The target is a secreted protein from Streptomycetaceae.

Target sequence: MTGEGSAPGAPAAGTPEAGGFAVDARDGRVGRVVGRSGPNVRLRPPGGGPEWECPSEAVRPASRGVVLRARVAEANRESQLPR

Starting nanobody: QVQLVESGGGLVQAGGSLRLSCTASGYLFDIVSTAWYRQAPGKERELVAAILDDDFPFYADSVKGRFTISRDNTKNTVSLQMDSLKPEDTAVYYCNAKRLPDYSVDLDDFWGQGTQVTVSS

Predicted structure:
Amino acid sequence: MTGEGSAPGAPAAGTPEAGGFAVDARDGRVGRVVGRSGPNVRLRPPGGGPEWECPSEAVRPASRGVVLRARVAEANRESQLPR
Amino acid sequence: QVQLVESGGGLVQAGGSLRLSCTASGYLFDIVSTAWYRQAPGKERELVAAILDDDFPFYADSVKGRFTISRDNTKNTVSLQMDSLKPEDTAVYYCNAKRLPDYSVDLDDFWGQGTQVTVSS
């Protein structure tokens, strides 16, 4: 809502929940939260590929629109995965 | 499919200011992030600032408080206001956009050609 230009600025209402989707503010990548490692959150790309770590200060909850798109990408990807 | 054109680079004295602009055209639906990266000679390309589709900005520690990223949706333009410039800010600055396409498993990256920023003492 307010312009987000500050490191001290709180993110929108919440921290992404475990198992929910989040955005890495550094580069806009979307991932499912799959764990934590110290100050970092581990994210899994919805379309497949290697997981990555994102500092907690760069992790944002994904908007509803982004979640819906990420769920579609994840579902399509999972239909293609080997067992 | 997404074309990005940077402008605003140049030569400036330390302490000065520059404003970079990145104008996007083509298929612009589902852009989730627009960002500025920079690469100085002999160094890896690094993120400078990013702005998400909800206007949340992110800054590298080295530029916080000096640089401001902003978006003008009416012109499909993302700008980087760079104040209090230092010689270590000298680099080629690249605009980047990331799209999460329908039904795709990969995030699409699009890059501009780069614009040189040189900060002299």

Every structure and outcome here is computed, with effects judged from interface scores rather than measured by experiment.

## Step 1: Ala50→Asp

We begin in the binder's CDR2 loop with Ala50→Asp. The alanine's methyl group just grazes the target's Ala25 and Arg26.

The modelled interaction gets weaker, so the starting design remains the current lead. The variant cannot be placed reliably on the target, which leaves us to infer the cause: aspartate brings both bulk and charge to a spot that may have little room.

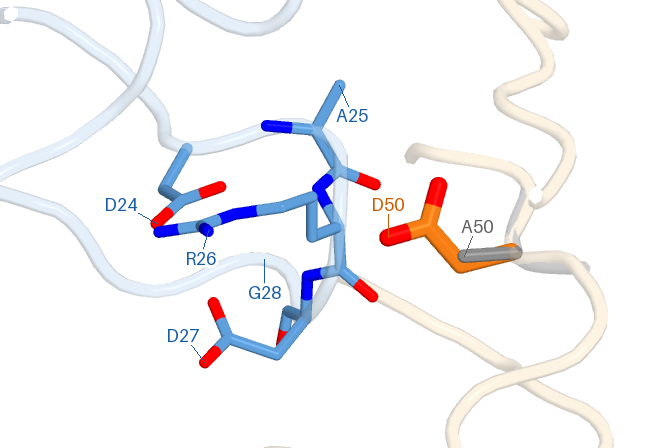
Ala50→Asp laid onto the earlier pose, with the old side chain gray, the new one orange and target residues Asp24 to Gly28 blue. The close-ups each come from a single predicted structure, whose polar contacts are dashed; some don't hold up in repeat predictions, and the text doesn't count them.

## Step 2: Phe58→Gly

Further along CDR2, Phe58 rests against the target's Ala25, Arg26 and Ala58. The swap Phe58→Gly removes its side chain.

This scores far below the current lead, and we set it aside. No dependable binding geometry emerges. Presumably the ring supplies a broad packing surface that glycine cannot replace.

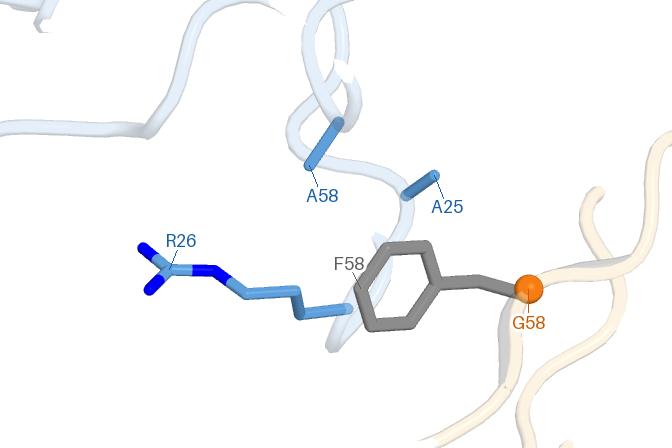
Phe58→Gly overlaid on the earlier pose, beside target Ala25, Arg26 and Ala58.

## Step 3: Ala50→Met

Now consider Ala50→Met, which puts a long, flexible, nonpolar side chain where the binder lightly brushes target Ala25 and Arg26.

The variant is predicted to bind much more weakly, and alanine stays. Its placement is uncertain, but with both a charged and a nonpolar replacement losing, size looks like the shared difficulty.

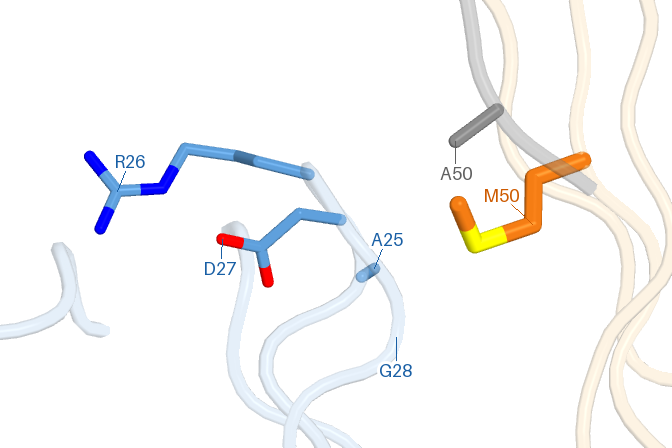
Ala50→Met with target residues Ala25 to Gly28.

## Step 4: Ser33→Gly

Over in CDR1, Ser33 makes only glancing contact with the target's Asp27 and Gly28. Here the swap is Ser33→Gly.

By the score, the result is far inferior, so we keep serine. There is no trustworthy pose, and such light contacts do not explain so large a loss. One possibility is that glycine loosens the loop.

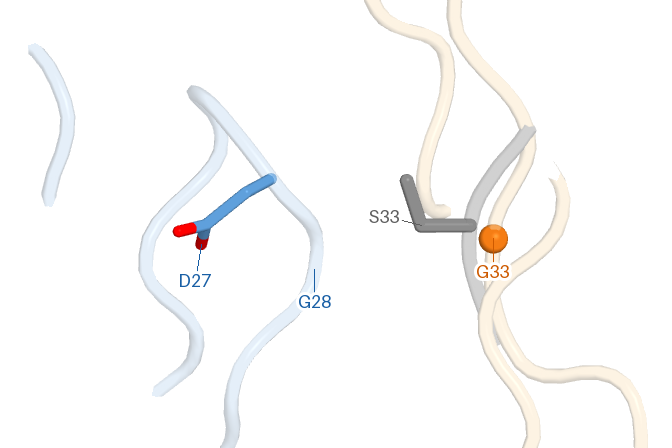
Ser33→Gly superimposed on the earlier pose, near target Asp27 and Gly28.

## Step 5: Phe58→Ile

With Phe58→Ile, a branched hydrocarbon replaces the binder ring that lies against target Ala25, Arg26 and Ala58.

The modelled interaction gets much weaker, and the current lead stands. We cannot say where isoleucine would sit. Still, being hydrophobic appears insufficient here, and the flat shape of the ring may matter.

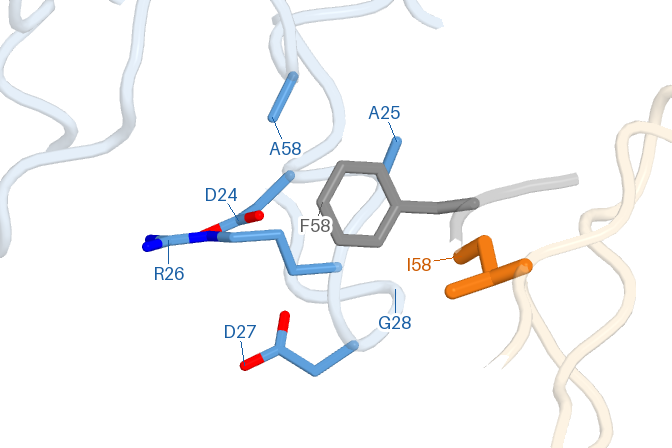
Phe58→Ile with target Asp24 to Gly28 and Ala58.

## Step 6: Pro57→Leu

Next door in CDR2, Pro57 has no consistent contact with the target. What does Pro57→Leu do?

It scores below the current lead and is dropped. The model settles on no clear arrangement, so contacts offer no explanation. Proline restricts the backbone, and it may help position the binder's flanking rings, Phe56 and Phe58.

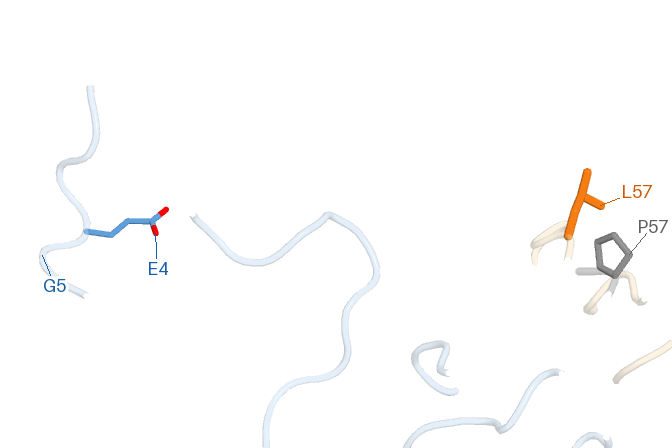
Pro57→Leu with target Glu4 and Gly5.

## Step 7: Asp55→Tyr

Asp55 is another CDR2 residue without a regular partner on the target. Asp55→Tyr exchanges its small acidic group for a large, neutral ring.

Predicted binding is weaker, and aspartate is retained. With the variant's pose unresolved, the cause is open. Aspartate often suits tight turns, so the loop's shape could be involved.

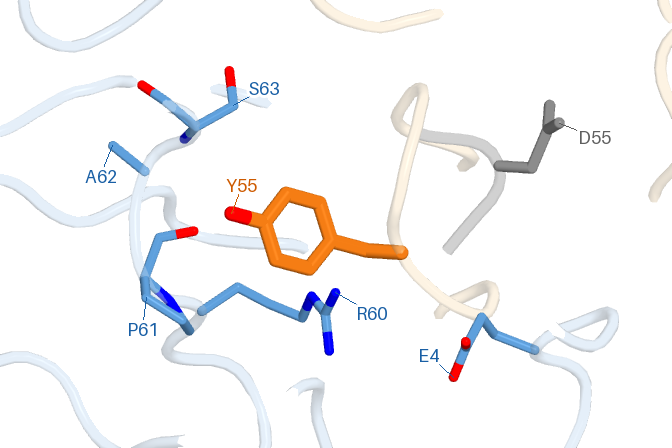
Asp55→Tyr laid onto the earlier pose, with target Glu4 and Arg60 to Ser63.

## Step 8: Ala50→Gln

We return to the binder's Ala50 and its faint contact with target Ala25 and Arg26. Ala50→Gln introduces a neutral side chain that can form hydrogen bonds.

This design is inferior by the score, so the current lead is unchanged. Again we have no reliable complex to inspect. A polar, uncharged residue also losing fits the idea of limited space.

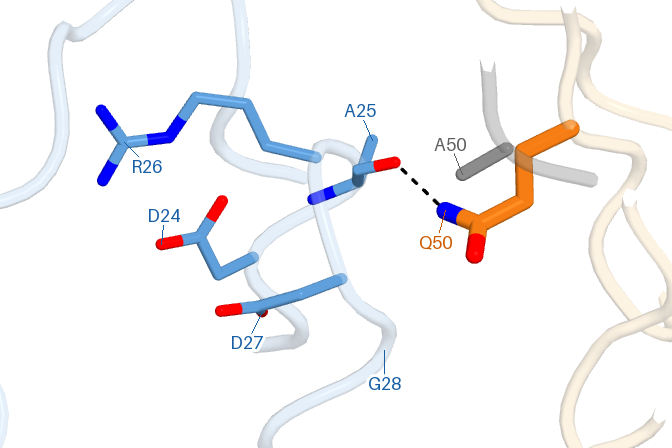
Ala50→Gln alongside target residues Asp24 to Gly28.

## Step 9: Phe58→Leu

Phe58→Leu offers leucine to the target's Ala25, Arg26 and Ala58. Like the phenylalanine that contacts them now, it is nonpolar and branches at the gamma carbon.

The variant is predicted to bind far more weakly, and the ring stays. Its docking is uncertain, but leucine, like isoleucine, probably lacks the broad face this patch favors.

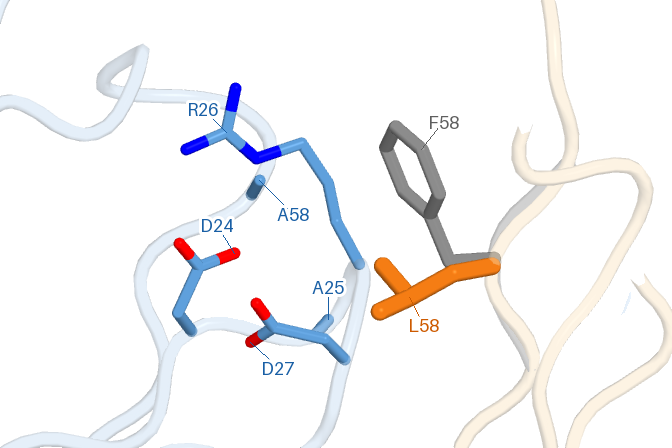
Phe58→Leu overlaid on the earlier pose, with target Asp24 to Asp27 and Ala58.

## Step 10: Leu52→Phe

Leu52, also in CDR2, nestles against the target's nonpolar Val23 and Ala25. The swap Leu52→Phe makes it larger and aromatic.

That scores far below the current lead, so leucine remains. No convincing pose is found. A plausible reading is that leucine already fills the space and a rigid ring crowds it.

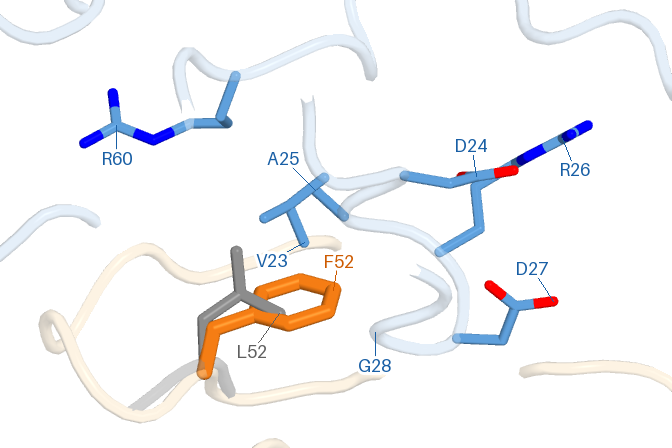
Leu52→Phe superimposed on the earlier pose, with target Val23 to Gly28 and Arg60.

## Step 11: Phe58→Asn

In Phe58→Asn, a small polar amide takes the place of the binder ring covering target Ala25, Arg26 and Ala58.

The modelled interaction gets weaker, and we leave this swap behind. Lost ring packing is again the likely cause. Without a credible pose, we cannot explain why asparagine costs less than leucine or isoleucine.

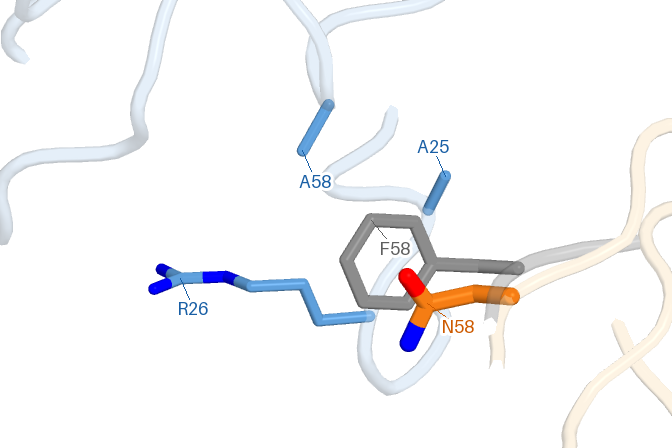
Phe58→Asn beside target Ala25, Arg26 and Ala58.

## Step 12: Phe56→Ile

The other CDR2 ring, Phe56, leans on the target's Ala25 and Arg60. Here we look at Phe56→Ile.

It scores about level with the current lead, which we keep. Isoleucine only skims target Arg60. Meanwhile, binder Pro57 gains a backbone hydrogen bond to that arginine, and binder Leu100 loses one to target Arg69. The gains and losses may roughly cancel, and a ring seems less necessary here than at position 58.

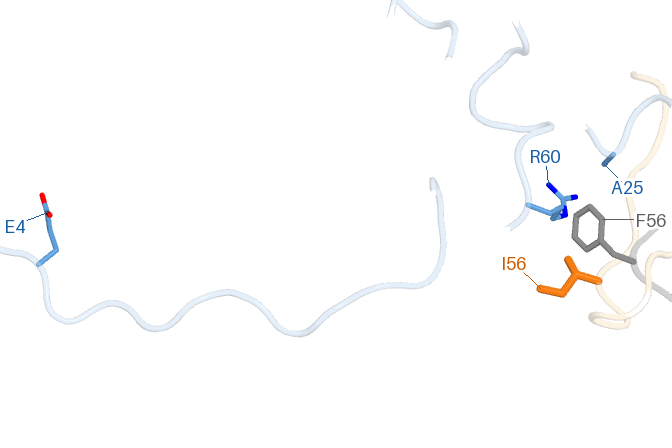
Phe56→Ile with target Glu4, Ala25 and Arg60.

## Step 13: Phe58→Tyr

Phe58→Tyr adds a hydroxyl to the binder side chain that meets target Ala25, Arg26 and Ala58.

The variant is predicted to bind more tightly and becomes the current lead. Tyrosine packs against the same residues, although binder Leu100 loses its backbone hydrogen bond to target Arg69. Keeping the ring probably preserves the fit, and the hydroxyl may suit the polar surroundings. No new hydrogen bond appears, however, so the contacts leave the gain unexplained.

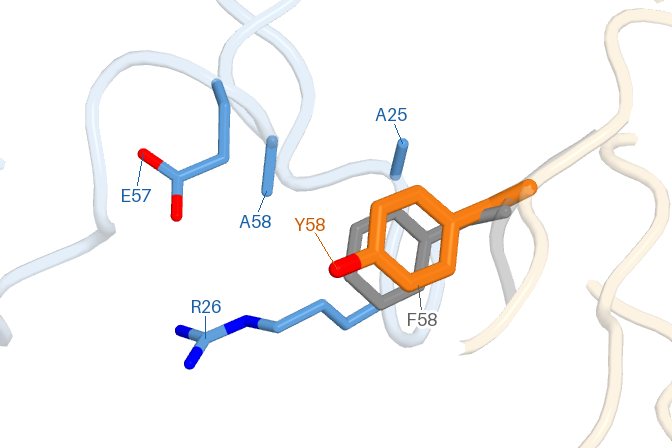
Phe58→Tyr with target Ala25, Arg26, Glu57 and Ala58.

## Step 14: Ala50→Leu

With Tyr58 in place, the binder's Ala50 still only just reaches target Ala25 and Arg26. The swap is Ala50→Leu.

The result scores below the current lead and is not kept. Leucine presses against target Ala25 and Asp27, and the binder shifts. Its Val32 now meets target Val23 and Val30, and its Asp53 hydrogen-bonds to target Ser63, while its Leu107 leaves target Arg29. The extra bulk seems to push the binder into a less favorable position, despite the new contacts.

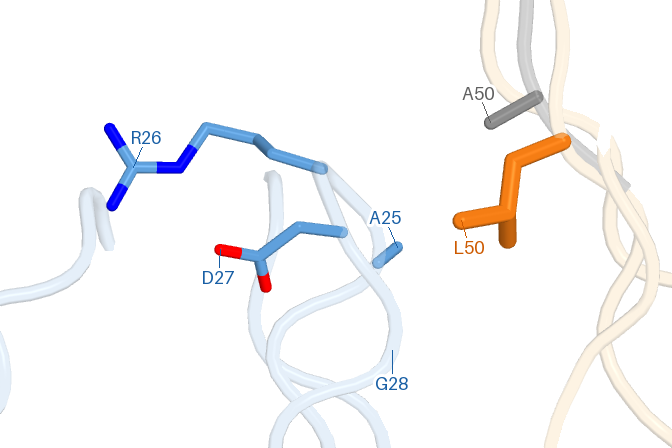
Ala50→Leu with target residues Ala25 to Gly28.

## Step 15: Val32→Ile

In CDR1 of the current lead, Val32 sits against the target's Gly28. Val32→Ile lengthens it by one carbon.

The modelled interaction gets stronger, and we carry Ile32 forward with Tyr58. Isoleucine now packs against target Val23. In CDR3, Leu100 gains contact with target Val66 and Arg69, and binder Val105 with target Pro46. The longer side chain probably reaches a better hydrophobic partner, and may help the neighboring loop settle.

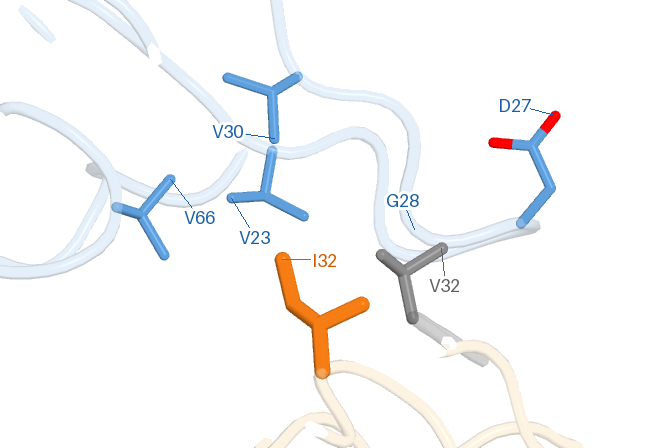
Val32→Ile among target Val23, Asp27, Gly28, Val30 and Val66.

## Step 16: Ala50→Val

Ala50→Val puts a compact, branched residue at the binder's point of light contact with target Ala25 and Arg26.

By the score it is inferior, so alanine stays. Valine does pack against target Arg26, but closer contact need not mean a better fit. Every replacement we have seen here is larger than alanine and loses, suggesting that even modest bulk hinders the binder's approach.

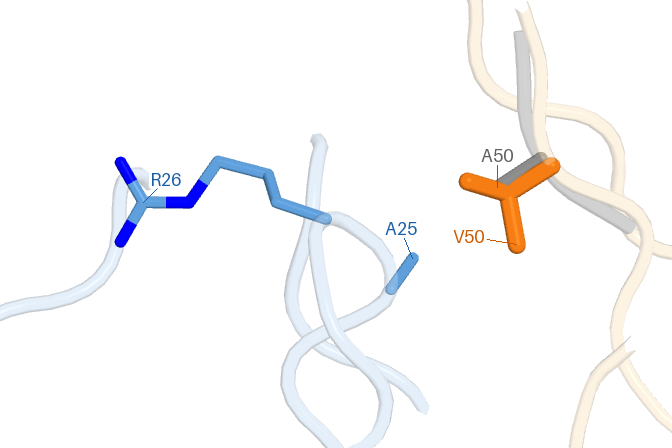
Ala50→Val next to target Ala25 and Arg26.

## Step 17: Leu107→Val

Turning to CDR3, we find Leu107 lying against the target's Gly28 and Arg29. Leu107→Val shortens it by one carbon.

Binding is predicted to be much weaker, and we keep leucine. Valine merely brushes target Asp27 and Gly28, and a new contact between binder Ile32 and target Val66 does not compensate. Leucine's reach is probably what lets it pack along this target strand.

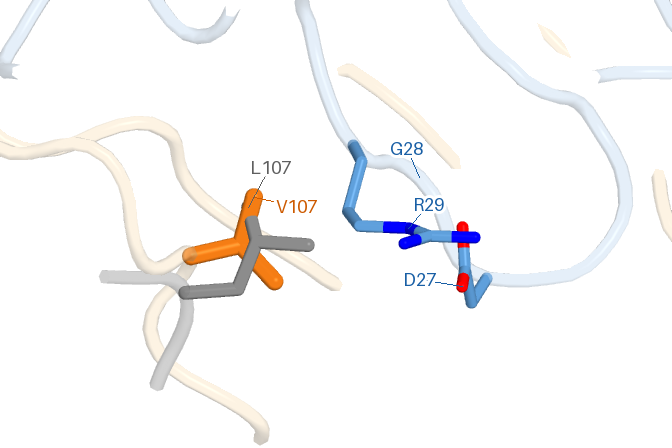
Leu107→Val with target Asp27, Gly28 and Arg29.

## Step 18: Tyr58→Leu

The binder's Tyr58 covers target Ala25, Arg26 and Ala58. Tyr58→Leu places leucine there, this time with Ile32 present.

The variant scores far below the current lead, so tyrosine is retained. Its position on the target is poorly defined. Leucine has now lost heavily against both aromatic residues, which supports a preference for the ring.

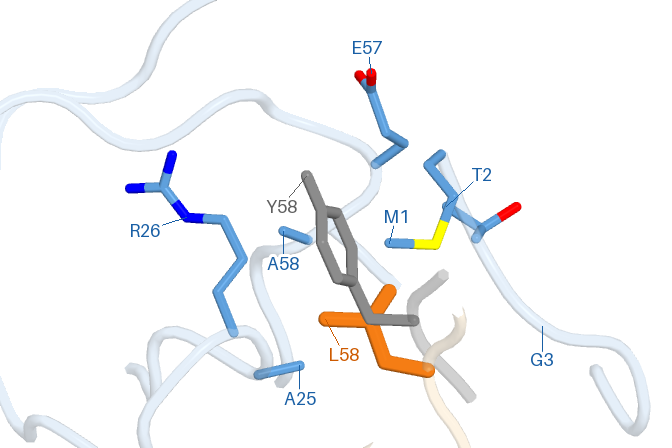
Tyr58→Leu with target Met1 to Gly3, Ala25, Arg26, Glu57 and Ala58.

## Step 19: Pro101→Arg

Pro101 in CDR3 makes no lasting contact with the target. Pro101→Arg replaces its rigid ring with a long, positively charged side chain.

This design is superior by the score and becomes the current lead. Binder Arg101 and Ser104 both form backbone hydrogen bonds to target Arg69, and binder Val105 packs against it too. In exchange, binder Asp102 loses its salt bridge to that arginine, and binder Leu100 parts from target Val30 and Val66. Because the new bonds involve backbone, the benefit may come from freeing the loop more than from adding charge.

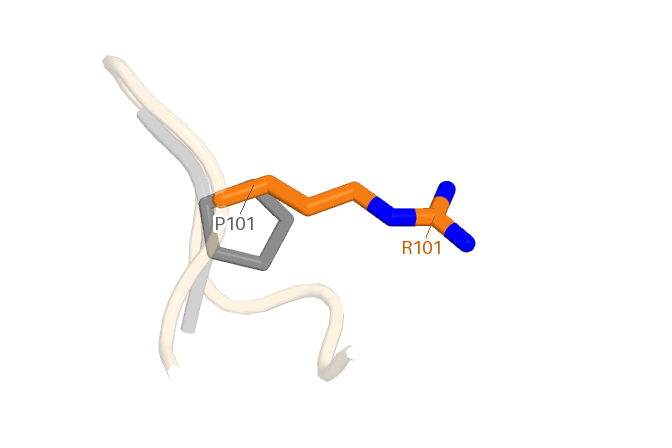
Pro101→Arg in close-up, with no target residue near enough to be drawn.

## The resulting design

The best design overall combines Phe58→Tyr, Val32→Ile and Pro101→Arg. It scores far above the start, and its interface is predicted with confidence.

Final sequence: QVQLVESGGGLVQAGGSLRLSCTASGYLFDIISTAWYRQAPGKERELVAAILDDDFPYYADSVKGRFTISRDNTKNTVSLQMDSLKPEDTAVYYCNAKRLRDYSVDLDDFWGQGTQVTVSS

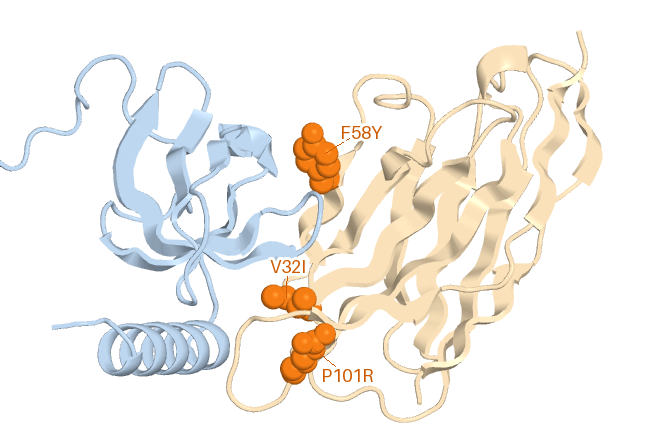
The whole final complex, with the target pale blue, the binder pale orange and the changed side chains Ile32, Tyr58 and Arg101 as orange spheres.

So what does this target want? Around its Val23, Ala25 and Arg26, the predictions favor closely fitted packing. Binder position 58 calls for an aromatic ring, with tyrosine the best of those tried. The binder's Ile32 and Leu52 cover target Val23, while framework Leu47 meets target Arg26. Binder Phe56 rests on target Ala25 and Arg60, though isoleucine serves about as well there.

The target's charged residues have partners too. Binder Asp30 and Asp54 form salt bridges to target Arg69 and Arg60, respectively, and binder Lys98 lies against target Asp27, although no swap tests these pairings. In CDR3, the predictions favor a loop that gathers around target Arg69, with backbone hydrogen bonds from Arg101 and Ser104 and nonpolar packing from Leu100 and Val105. They also favor leucine's reach at binder position 107.

As for what to avoid in the binder, the predictions argue against enlarging Ala50, removing the ring at 58, putting phenylalanine at 52 or shortening Leu107. They also favor keeping Ser33, Asp55 and Pro57 over the replacements tried, even though these residues touch the target little or not at all.